Biochemist: The target is a PvuIIC family transcriptional regulator from Bacillota, and the binder is an antibody Fv.

Target: MNKVKEKRLEKNLTQLELANLVGVTPKYIGFIENGERNPSLQVAQKIASALGYGIDDIFLQAKCTKCT

Starting design: VH: QVQLVQSGAEVKKPGSSVKVSCKASGYTITDYLMHWVRQAPGQGLEWIGWIYAGEGSTEYNEKFKGKATITADESTNTAYMELSSLRSEDTAVYYCARRSDSTSLAYWGQGTLVTVSS VL: DIQMTQSPSTLSASVGDRVTITCRSSQSLLLGLGINLLEWYQQKPGKAPKLLIYKGSNLQSGVPARFSGSGSGTEFTLTISSLQPDDFATYYCFQYYSRGKTFGQGTKVEVK

Backbone model:
């Protein structure tokens, strides 16, 4: 579970506005928010930066069962 | 038609606590952040914090950490704010507020006056 | 936290005047693509605040066109082009760029 929707709502941004800031589609933002798609590291960094957070603040909410 | 209705005014003694409610209608509180804002008599607006009831997440103004506790009850579509260890300087009108679909704090409760006096 | 400073603190004006209120932030509120995370609110005594302007310059639905917001980054202006009797009120800017959200101290617009 990621915090993209929570942090987008905190900034009062629409999915379209966030998508434009990141360079993706609003539909793709929706897929990421619902957990239906995992963004690449590059896209995840752009989302986090656009929302003013570190990537781990938004994308590392679940426990890692095997970390390397 | 979004509406936020707050609980009635309260008179409290120093050292006690108070819990203000904010009942939402016209939408489901799990869909949006709910903010709390206060205004002491003759003073400006002061942001307290928000809750995202969909995930149970909160954020607080540093000034209010340990003082305010924001919660929500999905089954009654109601948000709450509890203030502990009340002091006279906590006398204020307390507002809940929600953002519109695409804008900022467009929907406000009517305010709840909390008076702290001995 | 981001500091928000409004000026003036109090403004005396007459109906028909052009009114200008400024808000300065200690850090840029510009997120990108012209999106400034700053809002303007109007408040009358005994009433909840009313949103006027969002994202720096967008007029909220139902707000009269005589209100406008301008500026970007660290300096923002609320303008009332021709003051009406209904506009005597206190005005606040609000930033939500950082984790800590802050209001300006307010500007009271009162009858001259």

How does the antibody sit?

Structural biologist: Every structure and binding effect here is a prediction, not an experimental finding. Numbering is sequential along each chain; H: and L: mark the heavy and light chains, and target residues have no prefix. The heavy chain covers Glu6, Leu9 and Glu10 on a target helix, both chains meet Asn12 in the following loop, and the light chain spans Lys11 to Leu21, also reaching Tyr53 and Asp57.

Biochemist: Does L:L31F with L:R99L compromise recognition of the target?

Structural biologist: Yes, predicted recognition is severely compromised. L:Leu31 in CDR-L1 nestles against Lys11, Leu13 and Leu21, while L:Arg99 in CDR-L3 lies against Tyr53 and forms a salt bridge with Asp57. The variant has no reliable placement, and either substitution could be responsible.

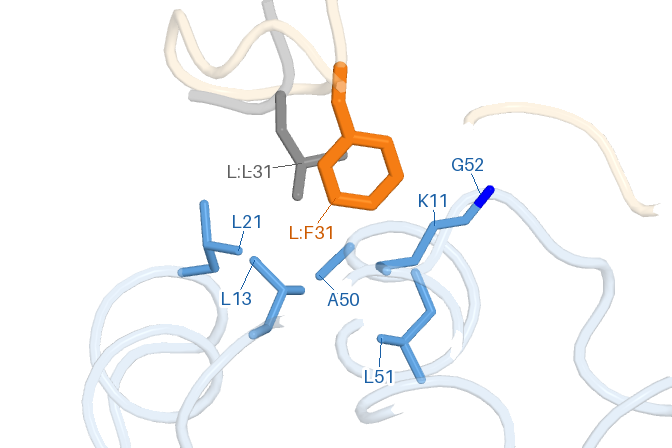
L:L31F near Lys11, Leu13 and Leu21, with the old side chain gray, the new one orange and target residues blue. Throughout, dashed lines are the polar contacts of just the one model drawn; only those that persist from model to model count as bonds in the text.

Biochemist: What does H:L33F do to affinity?

Structural biologist: It lowers predicted affinity. H:Leu33 in CDR-H1 rests on Leu9 and Glu10. Phenylalanine meets Leu9, Asn12, Leu13 and Thr14 in a shifted pose. Despite new polar contacts elsewhere, H:Trp50 leaves Glu6 and Glu10, and H:Tyr52 leaves Glu6. The ring seems too bulky for the original fit.

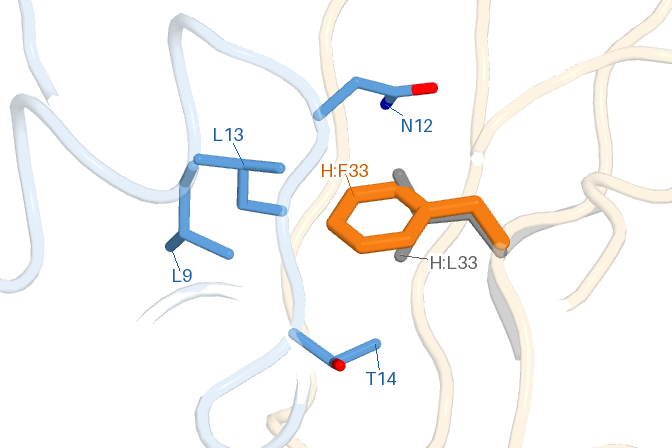
H:L33F with Leu9, Asn12, Leu13 and Thr14, the old binder laid onto the new pose.

Biochemist: Would L:L31F alone hurt how the binder sticks?

Structural biologist: Yes, it's predicted to hurt badly, again leaving no dependable pose. This substitution suffices to disrupt the model, perhaps because the space among Lys11, Leu13 and Leu21 accepts a branched leucine but not a rigid ring.

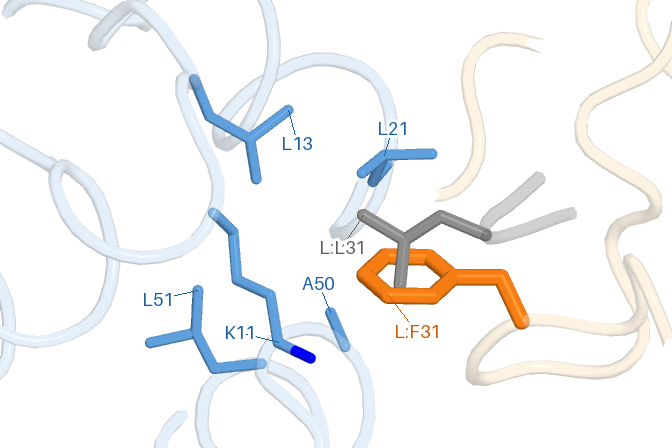
L:L31F beside Lys11, Leu13 and Leu21.

Biochemist: Assume L:K55E is introduced. Is binding predicted to drop?

Structural biologist: Yes, steeply, and the pose becomes uncertain. L:Lys55 in CDR-L2 donates a hydrogen bond to the Asn12 backbone and pairs with Glu17. Glutamate can do neither and would probably repel Glu17.

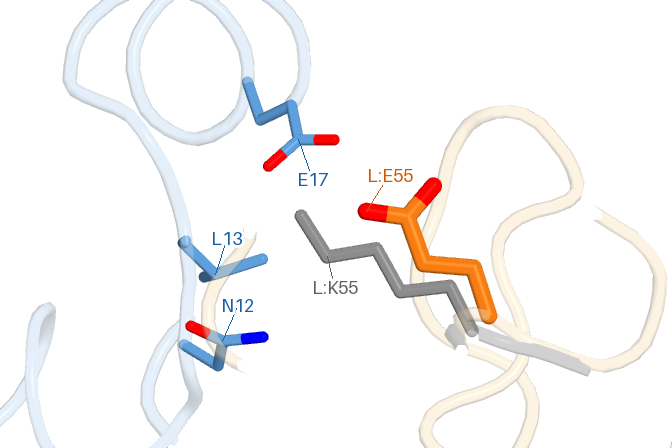
L:K55E laid onto the earlier pose, near Asn12, Leu13 and Glu17.

Biochemist: Quick check on H:T103N with L:L31Y: gain, loss, or wash?

Structural biologist: A large predicted loss, with no trustworthy placement. H:Thr103 in CDR-H3 makes a backbone hydrogen bond with Asn12 in the starting design. Another ring replacing L:Leu31 is the likelier culprit, given the phenylalanine result, but the effects aren't separated.

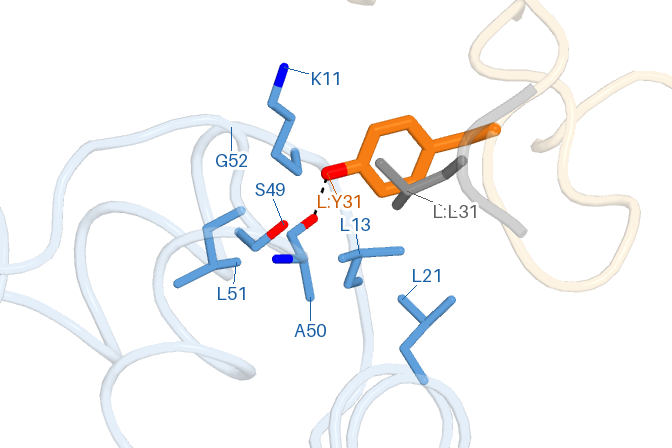
L:L31Y beside Lys11, Leu13 and Leu21.

Biochemist: Does L:L37D compromise recognition?

Structural biologist: Yes, severely, according to the prediction, which settles on no clear pose. L:Leu37 in CDR-L1 leans against Lys11. An acid might seem a natural partner, but leucine probably covers the lysine's hydrocarbon stem, where a short, charged side chain would be costly to bury.

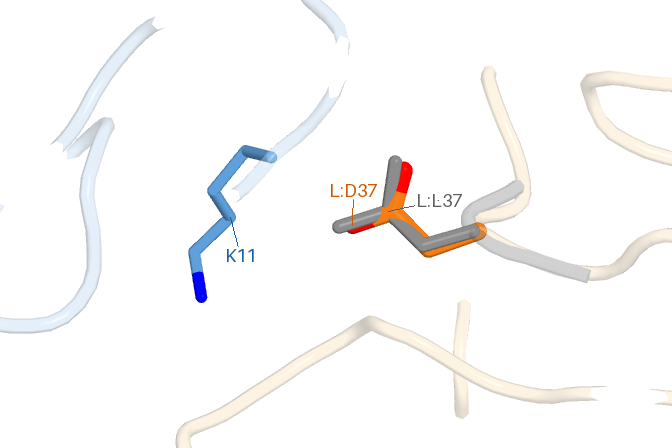
L:L37D laid onto the earlier pose, next to Lys11.

Biochemist: What do H:W50R and H:R99T together do to affinity?

Structural biologist: They raise predicted affinity, making this design the current lead. In CDR-H2, H:Trp50 lies across Glu6 and Glu10; arginine forms salt bridges with both, though close to the positive Lys7. In CDR-H3, H:Arg99 presses against Asn12, which threonine only grazes. L:Arg99 also loses its bridge to Asp57. This comparison can't assign the gain to either substitution.

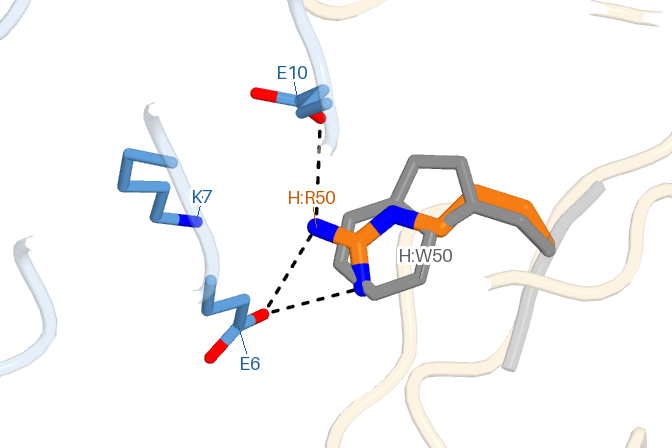
H:W50R with Glu6, Lys7 and Glu10.

Biochemist: Would adding H:E55Q hurt binding?

Structural biologist: No, it's predicted to help, and it joins the current lead. H:Glu55 in CDR-H2 has no stable partner, whereas glutamine brushes Met1, Asn2 and Glu6. Such light contacts explain little; removing a negative charge near Glu6 may matter more.

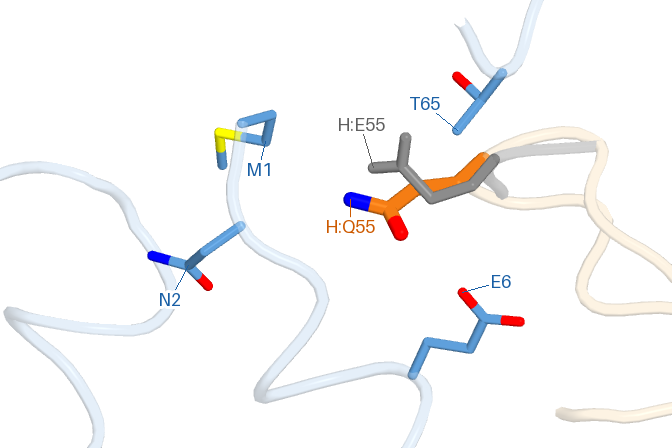
H:E55Q near Met1, Asn2 and Glu6.

Biochemist: Assume L:L33Y and L:R99K go in. Is binding predicted to drop?

Structural biologist: Yes, so neither is kept. L:Leu33 in CDR-L1 covers Asn20 and Leu21, while tyrosine retains only Leu21. Lysine preserves L:Arg99's contact with Tyr53. Losing Asn20 could be the cost, but neither substitution is isolated.

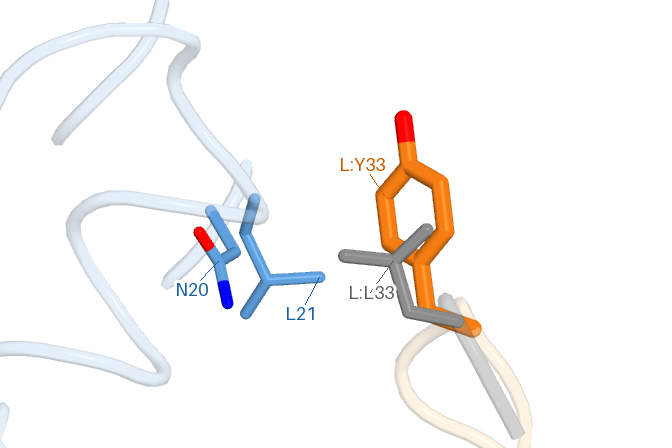
L:L33Y beside Asn20 and Leu21.

Biochemist: And H:Y52H: gain, loss, or wash?

Structural biologist: A predicted loss. H:Tyr52 in CDR-H2 spans Glu6 and Leu9, but histidine reaches only Glu6. Its smaller, more polar ring probably leaves the hydrophobic Leu9 less well covered.

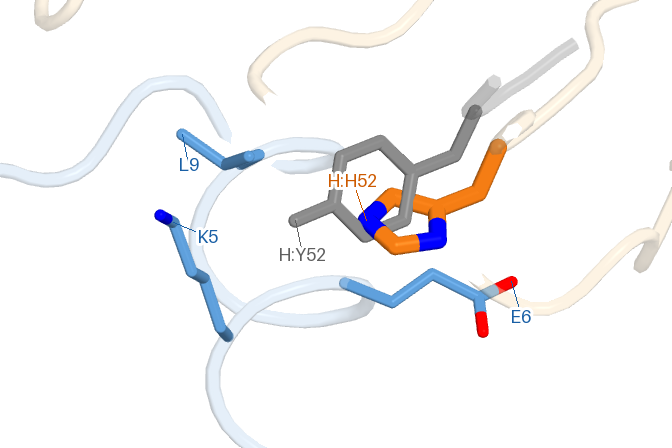
H:Y52H with Lys5, Glu6 and Leu9.

Biochemist: Does H:E59T compromise recognition?

Structural biologist: No, predicted recognition is about the same, and the current lead stays. H:Glu59 in CDR-H2 pairs with Lys7 but sits near the like-charged Glu10. Threonine merely skims Glu10, so the lost attraction and relieved repulsion may cancel.

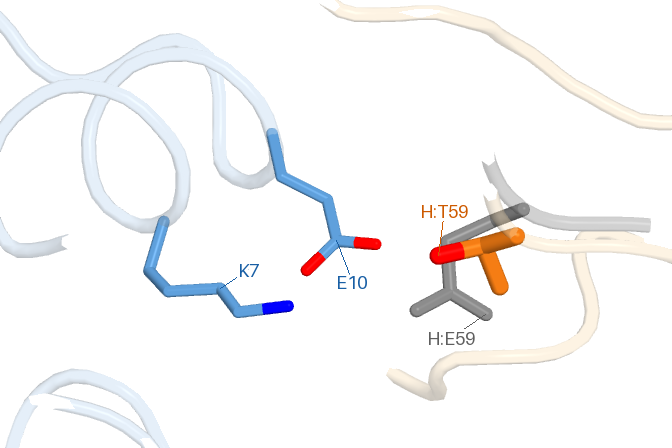
H:E59T near Lys7 and Glu10.

Biochemist: What does H:L33A do to affinity?

Structural biologist: It lowers predicted affinity. Alanine loses leucine's hold on Leu9 and Glu10, and H:Arg50's salt bridges to Glu6 and Glu10 disappear too. With phenylalanine also worse, leucine appears to be the size that seats this helix against the neighboring binder residues.

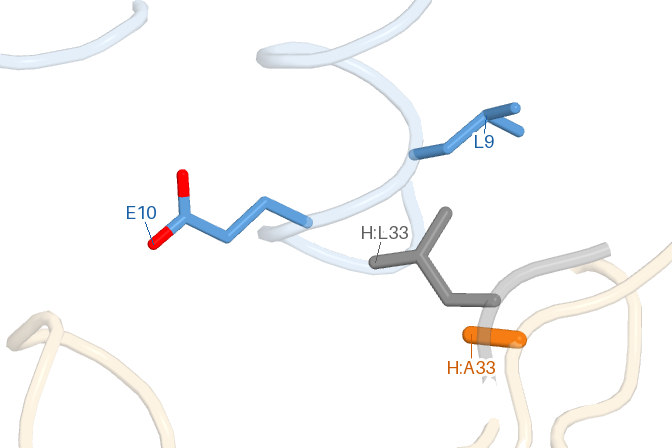
H:L33A facing Leu9 and Glu10.

Biochemist: Would H:T99L hurt binding?

Structural biologist: No, the prediction shows no real effect, so threonine stays. Both side chains only graze Asn12. Nearby, H:Ser104 loses its hydrogen bond to Asn12, while H:Ser100 gains a backbone one and H:Asp101 meets Thr14. That looks like an even trade within CDR-H3.

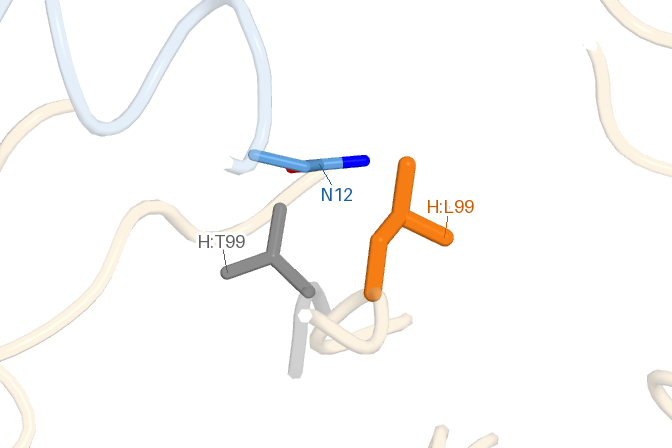
H:T99L beside Asn12.

Biochemist: Assume H:Q55D is introduced. Is binding predicted to drop?

Structural biologist: Yes. Aspartate replaces glutamine's faint contacts with a salt bridge to Lys3, but it sits close to Glu6, and H:Tyr52 loses Leu9. Both acids fare worse than glutamine here, suggesting that negative charge is unwelcome even when it finds a partner.

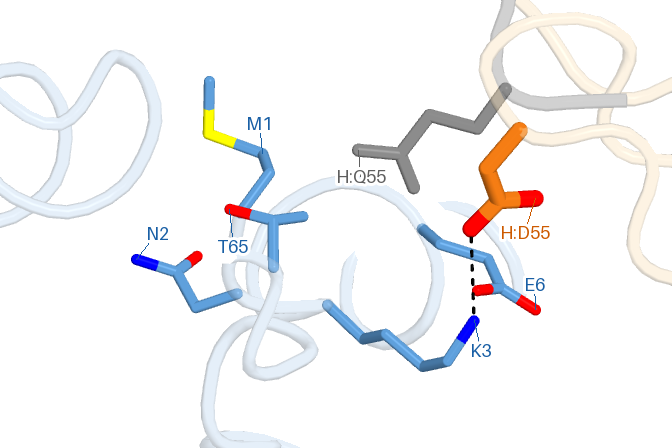
H:Q55D near Asn2, Lys3 and Glu6.

Biochemist: Is L:K101Y a gain, a loss, or a wash?

Structural biologist: A predicted loss. L:Lys101 in CDR-L3 forms a salt bridge with Glu10. Tyrosine hydrogen-bonds to that residue's backbone instead, and H:Arg50 gains contact with Glu10, but apparently neither makes up for the charge pair.

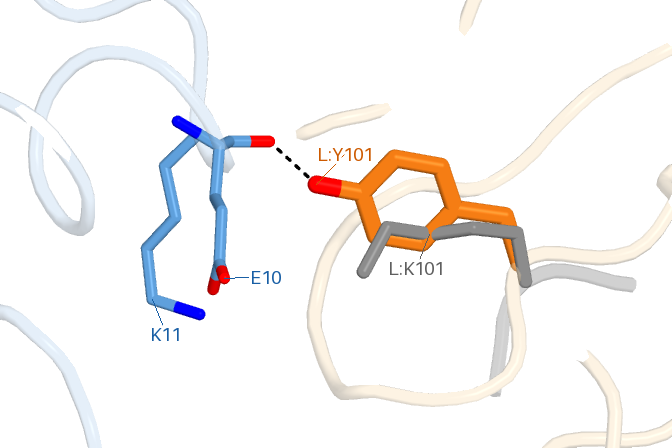
L:K101Y with Glu10 and Lys11.

Biochemist: Does H:R50W compromise recognition?

Structural biologist: No, predicted recognition improves, and this becomes the current lead. The restored tryptophan lies over Glu6 and Glu10, giving up arginine's salt bridges but also its proximity to Lys7; H:Glu59 no longer crowds Glu10 either. Broad packing may be worth more here than charge pairing. The earlier paired gain may therefore have come from H:R99T, though it never appears alone.

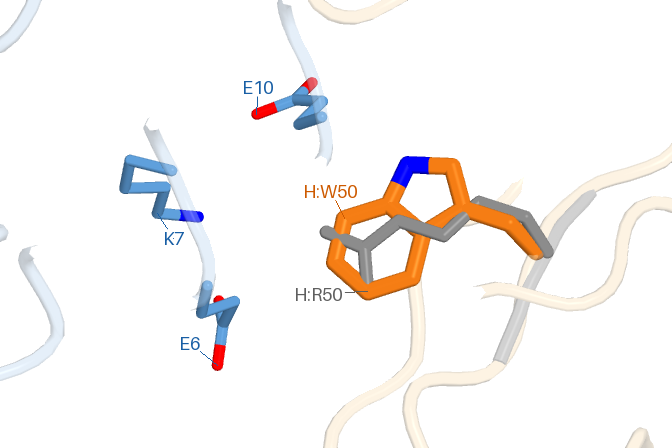
H:R50W with Glu6, Lys7 and Glu10.

Biochemist: What does L:K55Q do to affinity?

Structural biologist: It lowers predicted affinity sharply. Glutamine hydrogen-bonds to Glu17 but loses lysine's salt bridge and its bond to the Asn12 backbone. Since neutral and acidic replacements both do far worse, lysine's positive charge and reach probably matter.

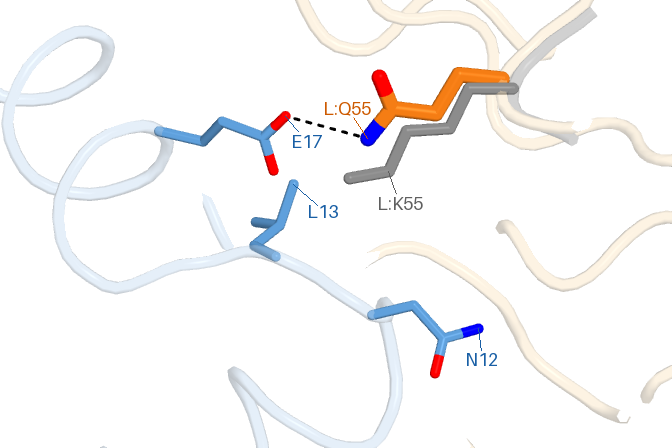
L:K55Q with Asn12, Leu13 and Glu17.

Biochemist: Which design comes out best overall?

Structural biologist: The one that differs from the start only by H:E55Q and H:R99T. It is predicted to bind far better, with a confidently modelled interface in which H:Gln55 hydrogen-bonds to the Asn2 backbone and L:Arg99 again pairs with Asp57.

Final design: VH: QVQLVQSGAEVKKPGSSVKVSCKASGYTITDYLMHWVRQAPGQGLEWIGWIYAGQGSTEYNEKFKGKATITADESTNTAYMELSSLRSEDTAVYYCARTSDSTSLAYWGQGTLVTVSS VL: DIQMTQSPSTLSASVGDRVTITCRSSQSLLLGLGINLLEWYQQKPGKAPKLLIYKGSNLQSGVPARFSGSGSGTEFTLTISSLQPDDFATYYCFQYYSRGKTFGQGTKVEVK

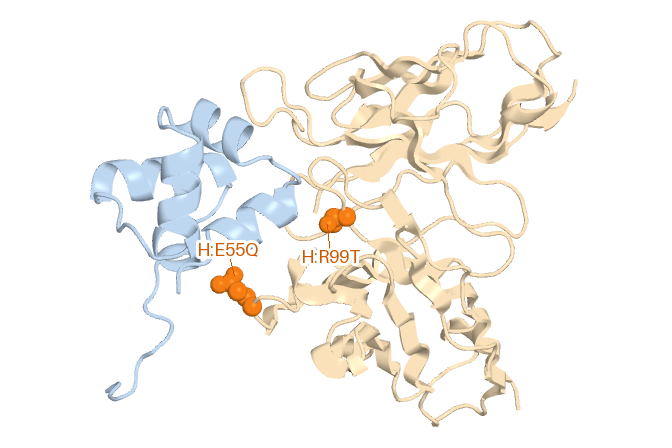
The whole final complex, with the target pale blue, the binder pale orange and side chains that differ from the start as orange spheres.

Biochemist: So what does this target want from a binder?

Structural biologist: The predictions favor closely fitted hydrophobic side chains: H:Leu33, H:Trp50 and H:Tyr52 over Glu6, Leu9 and Glu10, L:Leu31 against Leu13 and Leu21, and L:Leu37 along Lys11. They favor positive charge at L:Lys55, facing Glu17 and the Asn12 backbone, and at L:Lys101, facing Glu10. Neutral residues suit H:55, where glutamine does best, and apparently H:99, where threonine and leucine are comparable. H:59 tolerates glutamate or threonine.

They disfavor rings at L:31, a larger or smaller residue at H:33, histidine at H:52, acids at L:37 or H:55, and replacing either of those lysines. A new salt bridge is no guarantee of better predicted binding, especially beside a like charge or at the expense of packing.